Designing a minibinder against a bacterial DNA alkylation repair protein

The site on this bacterial DNA alkylation repair protein poses a mixed chemical problem. Its helices present greasy aromatic and methionine side chains among acids and bases, so a binder has to cover the hydrophobic surface without burying a charge that has no partner.

Target sequence: MNYNQIISKIKSFYNPKNIEGMKHFGIDVSNAYGASMPEIRNIAKLAGKNHELAVKLWHSKIHEARILATLVEEPELISRKQMQACANDFKSWDLCDQACMNLFRKTKYAFKIIDNWAKSEKEFVKRAAFTLIATLAVHAKEKTDKDFEKYFPLIIKHSTDERNGVKKAVNWALRQIGKRNAQLGLKAIMISAQLKQSKNKVARWIGADAYRELVKKYKN

The starting design is an 89-residue minibinder: MSPPDFEDFDYDEHREFFTELVSKALDLLGEDDDDLFDFYVSQFFDFLVDLYDDDDDDDDDFFGGDWSLRQVFEFFFQYYFGIDFDDLV

Predicted complex (target, then binder):
Amino acid sequence: MNYNQIISKIKSFYNPKNIEGMKHFGIDVSNAYGASMPEIRNIAKLAGKNHELAVKLWHSKIHEARILATLVEEPELISRKQMQACANDFKSWDLCDQACMNLFRKTKYAFKIIDNWAKSEKEFVKRAAFTLIATLAVHAKEKTDKDFEKYFPLIIKHSTDERNGVKKAVNWALRQIGKRNAQLGLKAIMISAQLKQSKNKVARWIGADAYRELVKKYKN
Amino acid sequence: MSPPDFEDFDYDEHREFFTELVSKALDLLGEDDDDLFDFYVSQFFDFLVDLYDDDDDDDDDFFGGDWSLRQVFEFFFQYYFGIDFDDLV
């Protein structure tokens, strides 16, 4: 399928009930048609991997086309500059997390961008840093405990960010590191207990939520 | 396993139930993609919990509104899997 065929197909899936539901899920629907994820994934299968097509799809500014761009992009061909430009365009959690899971974690830049993106003033660029930690903790099985222990100071430092997109991602990163194994689990539980005692409301929530899940996981 | 009471939210009960439904939905689609299972179970359920665990009065939360937790689950499975929720339960 070429670009024009794909855009026409997305528009043919116009579904105002889905747009309403997407809005309830906090997805940015300002430029959305309501195509379902199965419909988007079927288009991705027909289009295949294509870097030039992914660039065009992202520039359309259509939500479903941008999700599709993360599926058809070639992780070995996307540049660090292009990744930054995509991240700067995030307006809600879904596109951010889809880009991290489908594309960014698979690039050679995945670990390299985390420290810089964690400093960003843009909510969803900063979210992407912690989403990458969380998804890499699950998928980068070849990495050692030390490769993820180094993110505990970063998690603690940013545990006071009140922005909901960041708060949830910082919590998620802490939990997913702790789920890698019992040794990291113990350290993540200790950090969670420390955060539970913070004077900061956001840090207390992050710590309490992570503590409850991780203690339950390793108690059994 | 019986569905939990959607009008009386319990995190562990609803997470366990959601996990079972995601597993069943992936089986019905013939998918064995562990990445999709991990994404929906570990990321998405915690996101959905924000919809019902509002610790502040911020009406600008995208989780606010008149949807029940059951309607949230119904839309989730329809939108992400294309499966009627009643076929899962």

Every structure and binding effect described here is computed, and none is measured. Each trial mutates the parent, meaning the best binder so far. Mutations come in groups, so explanations for individual residues are inferences.

Problem: What do Asp46Tyr, Tyr79Leu, Tyr80Val and Gly82Val do to the starting design?

Solution: They are predicted to weaken binding sharply, and the parent stays. In the parent, Asp46 on helix 2 forms a salt bridge with target Arg175, while Tyr79 and Tyr80 on helix 3 together cover target Met22, Phe25, Ser36 and Met37. Losing the charge and both rings could be costly, but the mutant's placement is too uncertain to tell why it suffers.

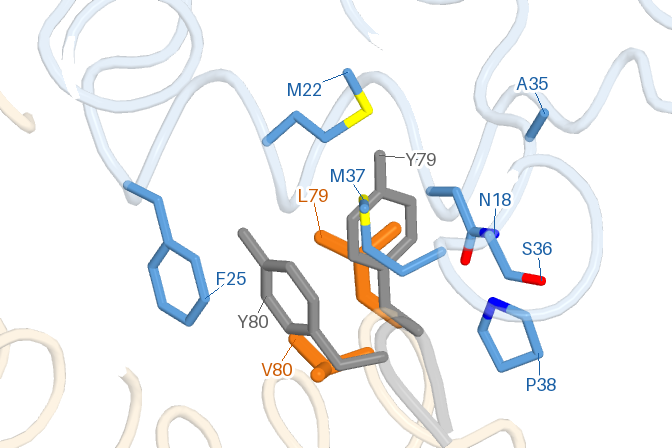
Tyr79Leu and Tyr80Val near target Met22, Phe25 and Met37, with old side chains gray, new ones orange and target residues blue. Dashes in these pictures mark polar contacts in a single prediction; some don't hold up in repeat predictions, and the text doesn't count them.

Problem: How does the binder respond to Leu36Phe, Phe39Val, Ser42Phe and Asp55Arg?

Solution: Predicted binding is essentially unchanged, so none is kept. The binder shifts, and along helix 2 Val39 retains target Met101 but loses Asp97. Phe36 and Phe42 find new contacts with target Arg41 and Trp172, respectively, perhaps offsetting that loss. Loop residue 55 makes no lasting contact with either charge.

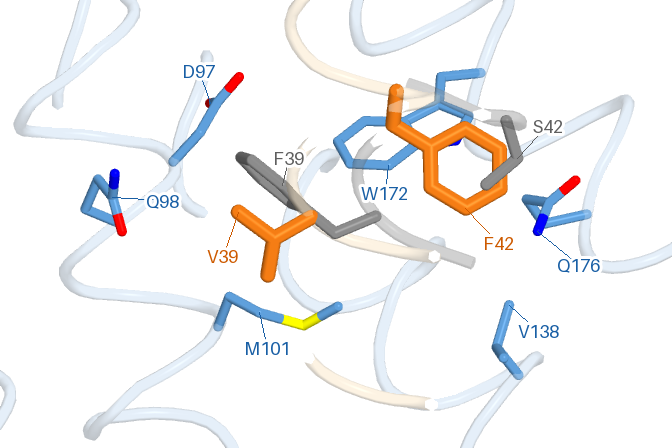
Ser42Phe and Phe39Val with target Asp97, Met101 and Trp172.

Problem: What happens when helix 2 takes Tyr40Trp, Gln43Leu, Phe44Ser and Phe47Met?

Solution: Binding is predicted to hold about level, and the parent remains. Leu43 keeps target Trp172 and adds Asp97, while Trp40 sits clear. Ser44 gives up target Trp93, and Met47 holds that ring but loses Phe25. The binder's Phe63 now reaches target Trp93, which may compensate.

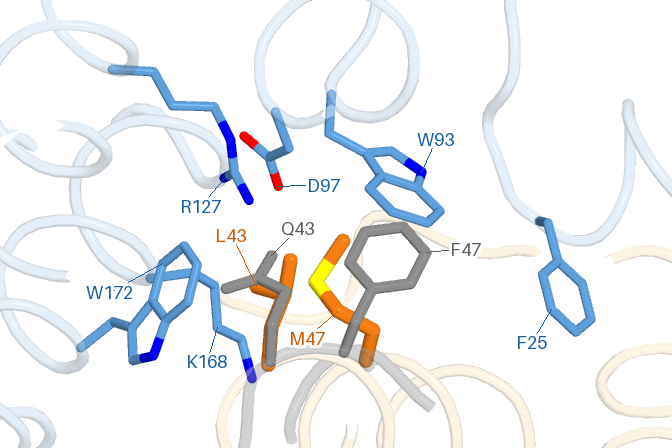
Gln43Leu and Phe47Met with target Phe25, Trp93, Asp97 and Trp172.

Problem: What is the effect of Asp35Phe, Phe62Leu, Trp67Phe and Gln78Pro?

Solution: The prediction shows little change in binding, and the set is dropped. On helix 2, Asp35 bonds to target Arg105 and His139, whereas Phe35 lies against Met101, Thr135, Val138 and His139, apparently a workable exchange of polar bonds for packing. In the loop, Leu62 lets go of the target, while Phe67 stays against target Gly21 and His24 without tryptophan's hydrogen bond.

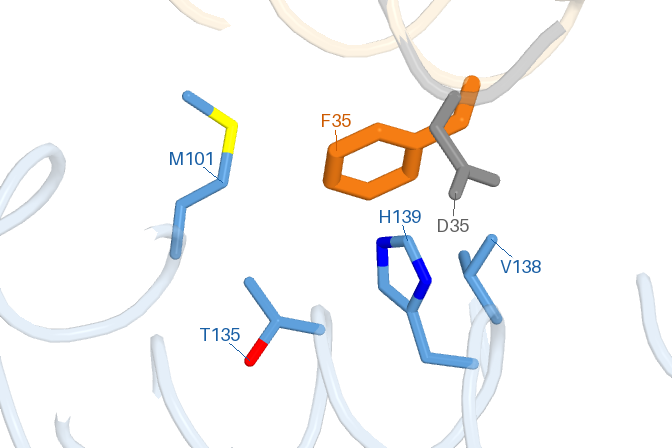
Asp35Phe with target Met101, Thr135, Val138 and His139, the old binder overlaid on the new pose.

Problem: Where do Leu48Ile, Trp67Thr, Tyr80Arg and Phe81Val lead?

Solution: This set is predicted to weaken binding greatly and is discarded. Arg80 gains a salt bridge to target Asp94 and contact with Trp93, but abandons Phe25 and Met37. Binder positions 48 and 76 also lose target Phe25, and the small Thr67 only grazes His24. The new charge pair probably cannot repay so much lost packing.

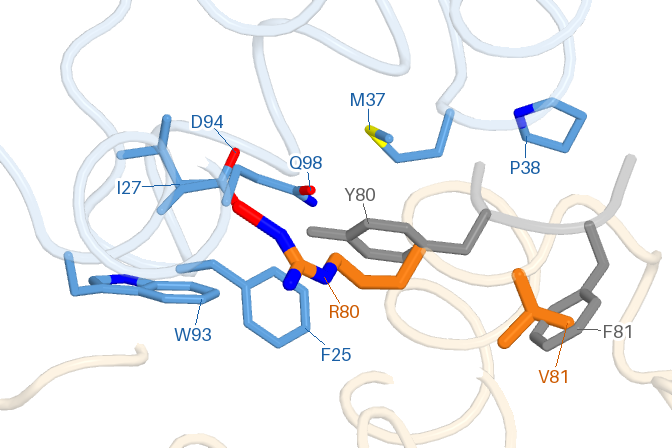
Tyr80Arg and Phe81Val with target Phe25, Met37, Trp93 and Asp94.

Problem: How do Phe39Tyr, Gln43Asn, Phe75Val and Phe81Val fare together?

Solution: Predicted binding weakens steeply, leaving the parent in place. Tyr39 adds a hydrogen bond to target Asp97 and reaches Trp172, which Asn43 also touches. On helix 3, however, Phe75 spans target Asn18, Gly21, Met22 and Phe25, while the shorter Val75 reaches only Gly21 and Phe25. That gap is a plausible cause.

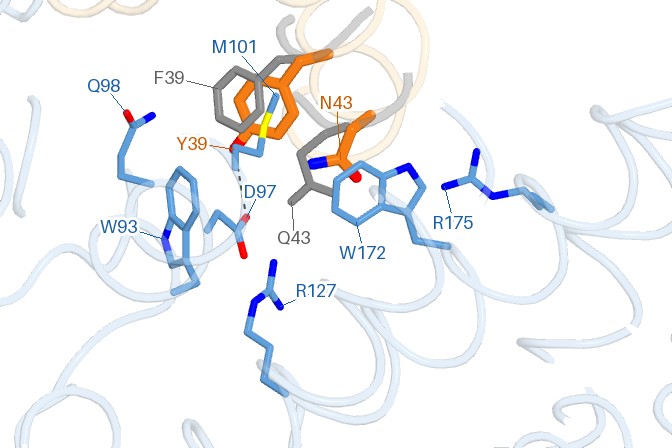
Phe39Tyr and Gln43Asn with target Asp97, Met101 and Trp172.

Problem: What comes of Arg15Ala, Leu36Met, Tyr40Phe and Phe75Tyr?

Solution: They are predicted to weaken binding and are not retained. Ala15 removes a helix 1 positive charge from beside target Arg175 and Lys179, and Tyr75 keeps phenylalanine's packing while adding hydrogen bonding to the target backbone. Both look helpful. Binder Asp38 loses target Val138, but the contacts offer no clear explanation.

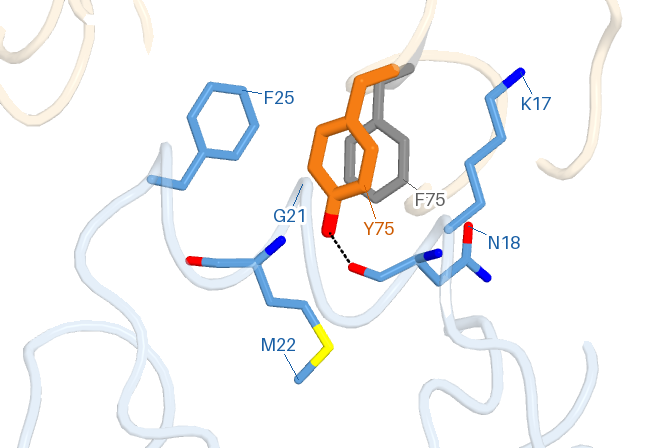
Phe75Tyr with target Asn18, Gly21, Met22 and Phe25.

Problem: What do Phe39Tyr, Ser42Arg, Gln43Leu and Phe47Ile do on helix 2?

Solution: Together they are predicted to strengthen binding, and this design becomes the parent. Tyr39 again bonds to target Asp97 while packing against Met101 and Trp172. Where serine hardly reached the target, Arg42 forms a salt bridge with Asp209, despite lying against the like-charged Arg175. Leu43 moves from target Trp172 to Trp93, which Ile47 also covers. The helix seems to match both the charges and the rings, though no mutation can be credited alone.

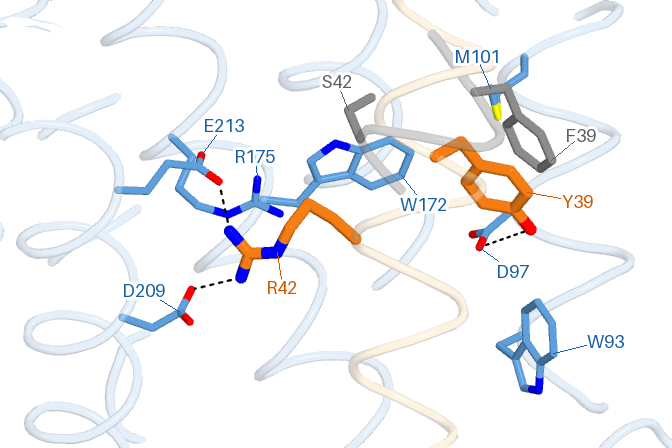
Phe39Tyr and Ser42Arg with target Asp97, Trp172, Arg175 and Asp209.

Problem: How does this parent take Asp12Glu, Tyr40Phe, Ile47Val and Phe76Met?

Solution: The mutations are predicted to weaken binding, so it stays as it is. Glu12 preserves the salt bridge to target Arg212, and Met76 still meets Phe25. But Phe40 lacks the hydroxyl that bonds to target Arg41 in this parent, and Val47, one carbon shorter than isoleucine, loses Trp93. Either small deletion could matter.

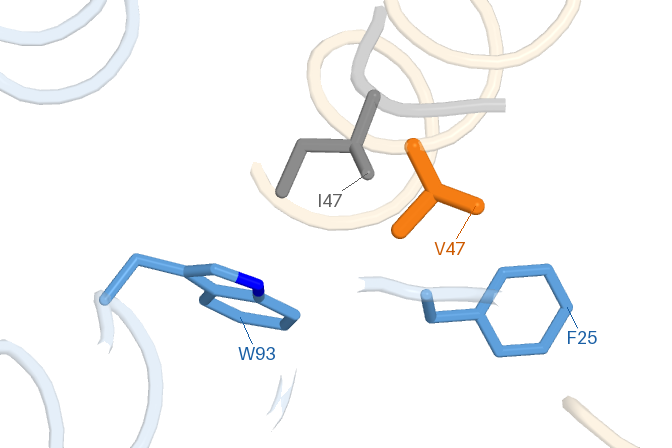
Ile47Val with target Phe25 and Trp93.

Problem: What follows from Ile47His, Val72Ile, Phe75Leu and Phe81Arg?

Solution: A large loss of binding is predicted, and all are set aside. His47 keeps target Trp93 and bonds to the backbone of Phe25, a residue that Ile72 still touches. Leu75 loses target Met22, and Arg81 brings positive charge close to target Arg41. Thinner packing and repulsion may both contribute.

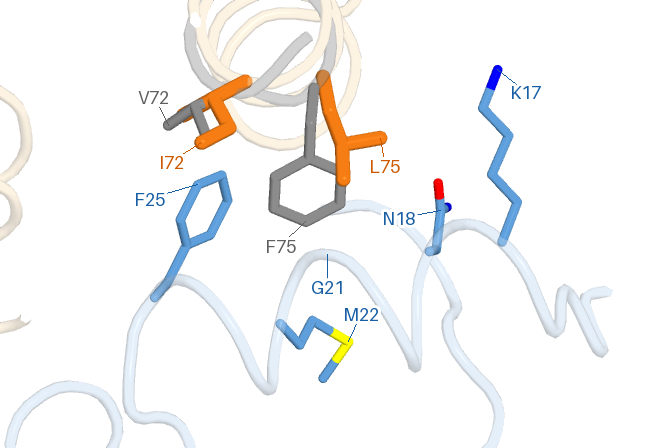
Phe75Leu and Val72Ile with target Asn18, Gly21, Met22 and Phe25.

Problem: What changes with Asp35Asn, Asp38Ser, Phe75Leu and Tyr80Phe?

Solution: Binding is predicted to weaken, and the parent stands. Asn35 loses the hydrogen bonds to target Thr135 and His139. Ser38 gives up a hydrogen bond to target Trp172 and salt bridges to Arg175 and Lys179, a basic patch well suited to an acid. Leu75 slips off target Asn18, Met22 and Phe25. Phe80 adds target Trp93, evidently without making up the difference.

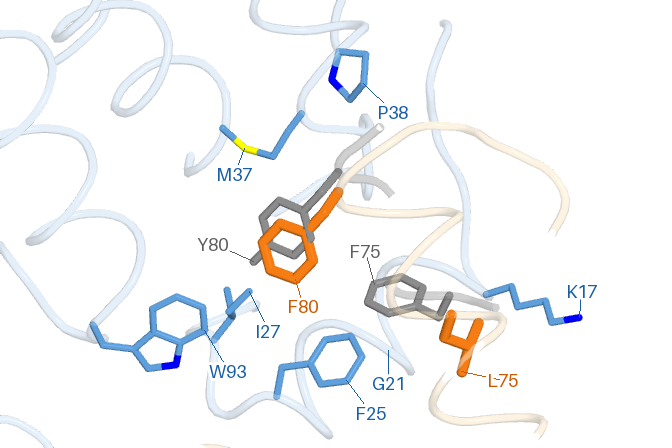
Tyr80Phe and Phe75Leu with target Gly21, Phe25, Met37 and Trp93.

Problem: What is the result of Leu36Phe, Asp38Glu, Phe44Asn and Phe75Ile?

Solution: These are predicted to weaken binding markedly and go no further. Glu38 keeps aspartate's charge but loses its partners, suggesting that length matters too. Ile75, like valine, reaches only target Gly21 and Phe25. Phe36 gains target Arg41 and Met101, and Asn44 gains Trp93, but binder Tyr39 loses its bond to target Asp97.

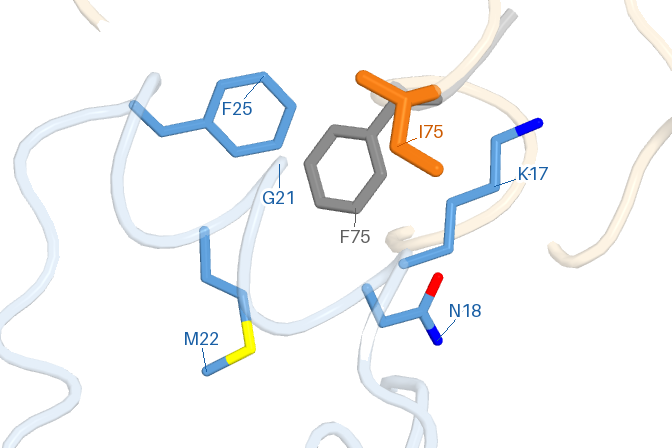
Phe75Ile with target Asn18, Gly21, Met22 and Phe25.

Problem: How do Tyr11Asp, Asp46Pro, Phe75Met and Tyr79Met affect the interface?

Solution: They are predicted to weaken binding severely, so the parent is kept. The binder shifts, with Asp11 pairing with target Arg212 but approaching the acidic Asp209. Pro46 loses the backbone hydrogen bond to target Lys168 and may distort helix 2. Met75 loses target Asn18 and Met22; Met79 covers them, but surrenders its packing against Ser36 and Met37. Flexible chains may substitute poorly for these rings.

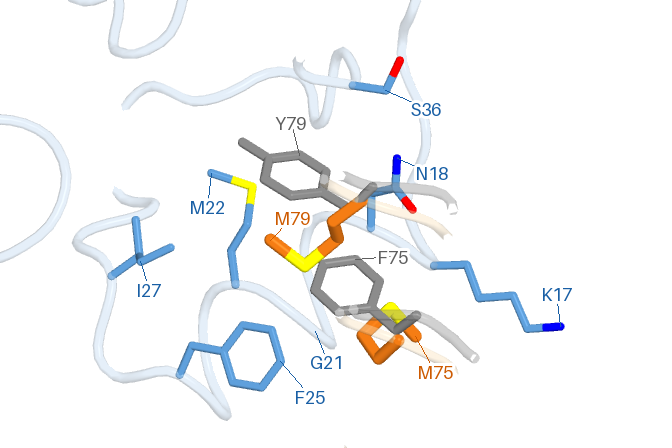
Tyr79Met and Phe75Met with target Asn18, Met22, Phe25 and Ser36.

Problem: What about Leu51Tyr, Gly64His, Tyr80Ile and Phe81Trp?

Solution: Predicted binding stays about the same, and the parent is unchanged. Tyr51 loses target His24 and Phe25, while Ile80 loses Phe25 and Met37 but keeps its backbone bond to Arg41. His64 and Trp81 remain peripheral. Binder Phe62 moves onto target Phe25, possibly filling in, so a ring at 80 appears dispensable here.

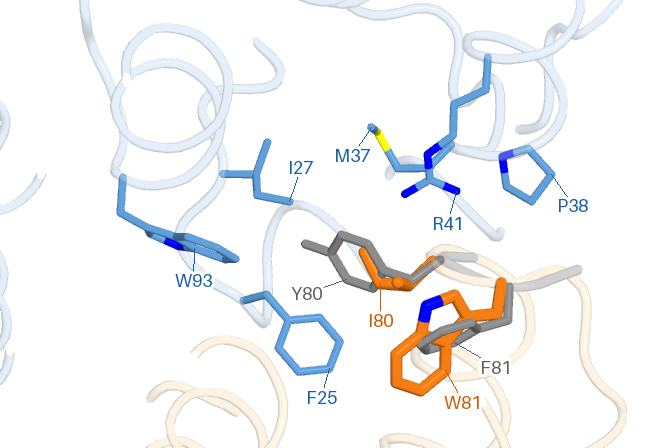
Tyr80Ile and Phe81Trp with target Phe25, Met37, Pro38 and Arg41.

Problem: What do Leu43Ile, Asp56Tyr, Trp67Phe and Val72Ala bring?

Solution: The combination is predicted to strengthen binding and becomes the parent. Ile43 keeps target Trp93, Ala72 keeps Phe25, and loop residue 56 stays out of contact. Phe67 still lies against target Gly21 and His24, but loses tryptophan's packing and hydrogen bond with Glu20. Smaller side chains might fit more comfortably, although the contacts do not explain the gain.

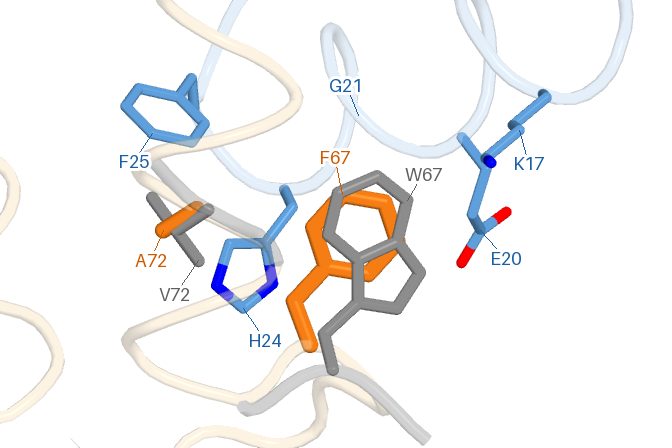
Trp67Phe and Val72Ala with target Glu20, Gly21, His24 and Phe25.

The best design overall carries Phe39Tyr, Ser42Arg, Gln43Ile, Phe47Ile, Asp56Tyr, Trp67Phe and Val72Ala, and is predicted to bind more strongly than the start, with a confidently modelled interface.

Final sequence: MSPPDFEDFDYDEHREFFTELVSKALDLLGEDDDDLFDYYVRIFFDILVDLYDDDYDDDDDFFGGDFSLRQAFEFFFQYYFGIDFDDLV

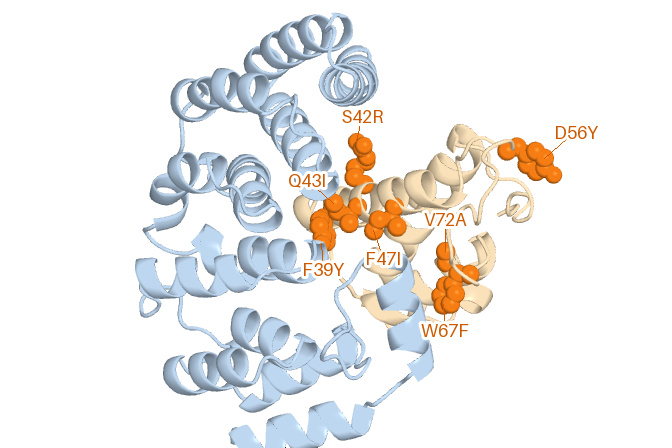
The final complex, with the target pale blue, the binder pale orange and side chains that differ from the start as orange spheres.

The predictions favor hydrophobic cover around target Phe25 and Trp93, supplied by the binder's isoleucines at 43 and 47 and a small residue at 72. They favor aromatic rings at 67, over target Gly21 and His24, and at 75 and 79, around target Met22. Every design that replaces Phe75 or Tyr79 has weaker predicted binding, although other mutations always come along.

On the polar side, the predictions favor Tyr39 facing target Asp97, Tyr40 facing Arg41, Asp38 facing Arg175 and Lys179, Arg42 facing Asp209 and Glu213, and Asp46 beside Lys168. Position 35 appears to accept either aspartate's hydrogen bonds or phenylalanine's packing. The changes to avoid, on these predictions, are losing the rings at 75 and 79, altering the length or charge of Asp38, shrinking 47 to valine, and putting proline at 46 or arginine at 80 or 81.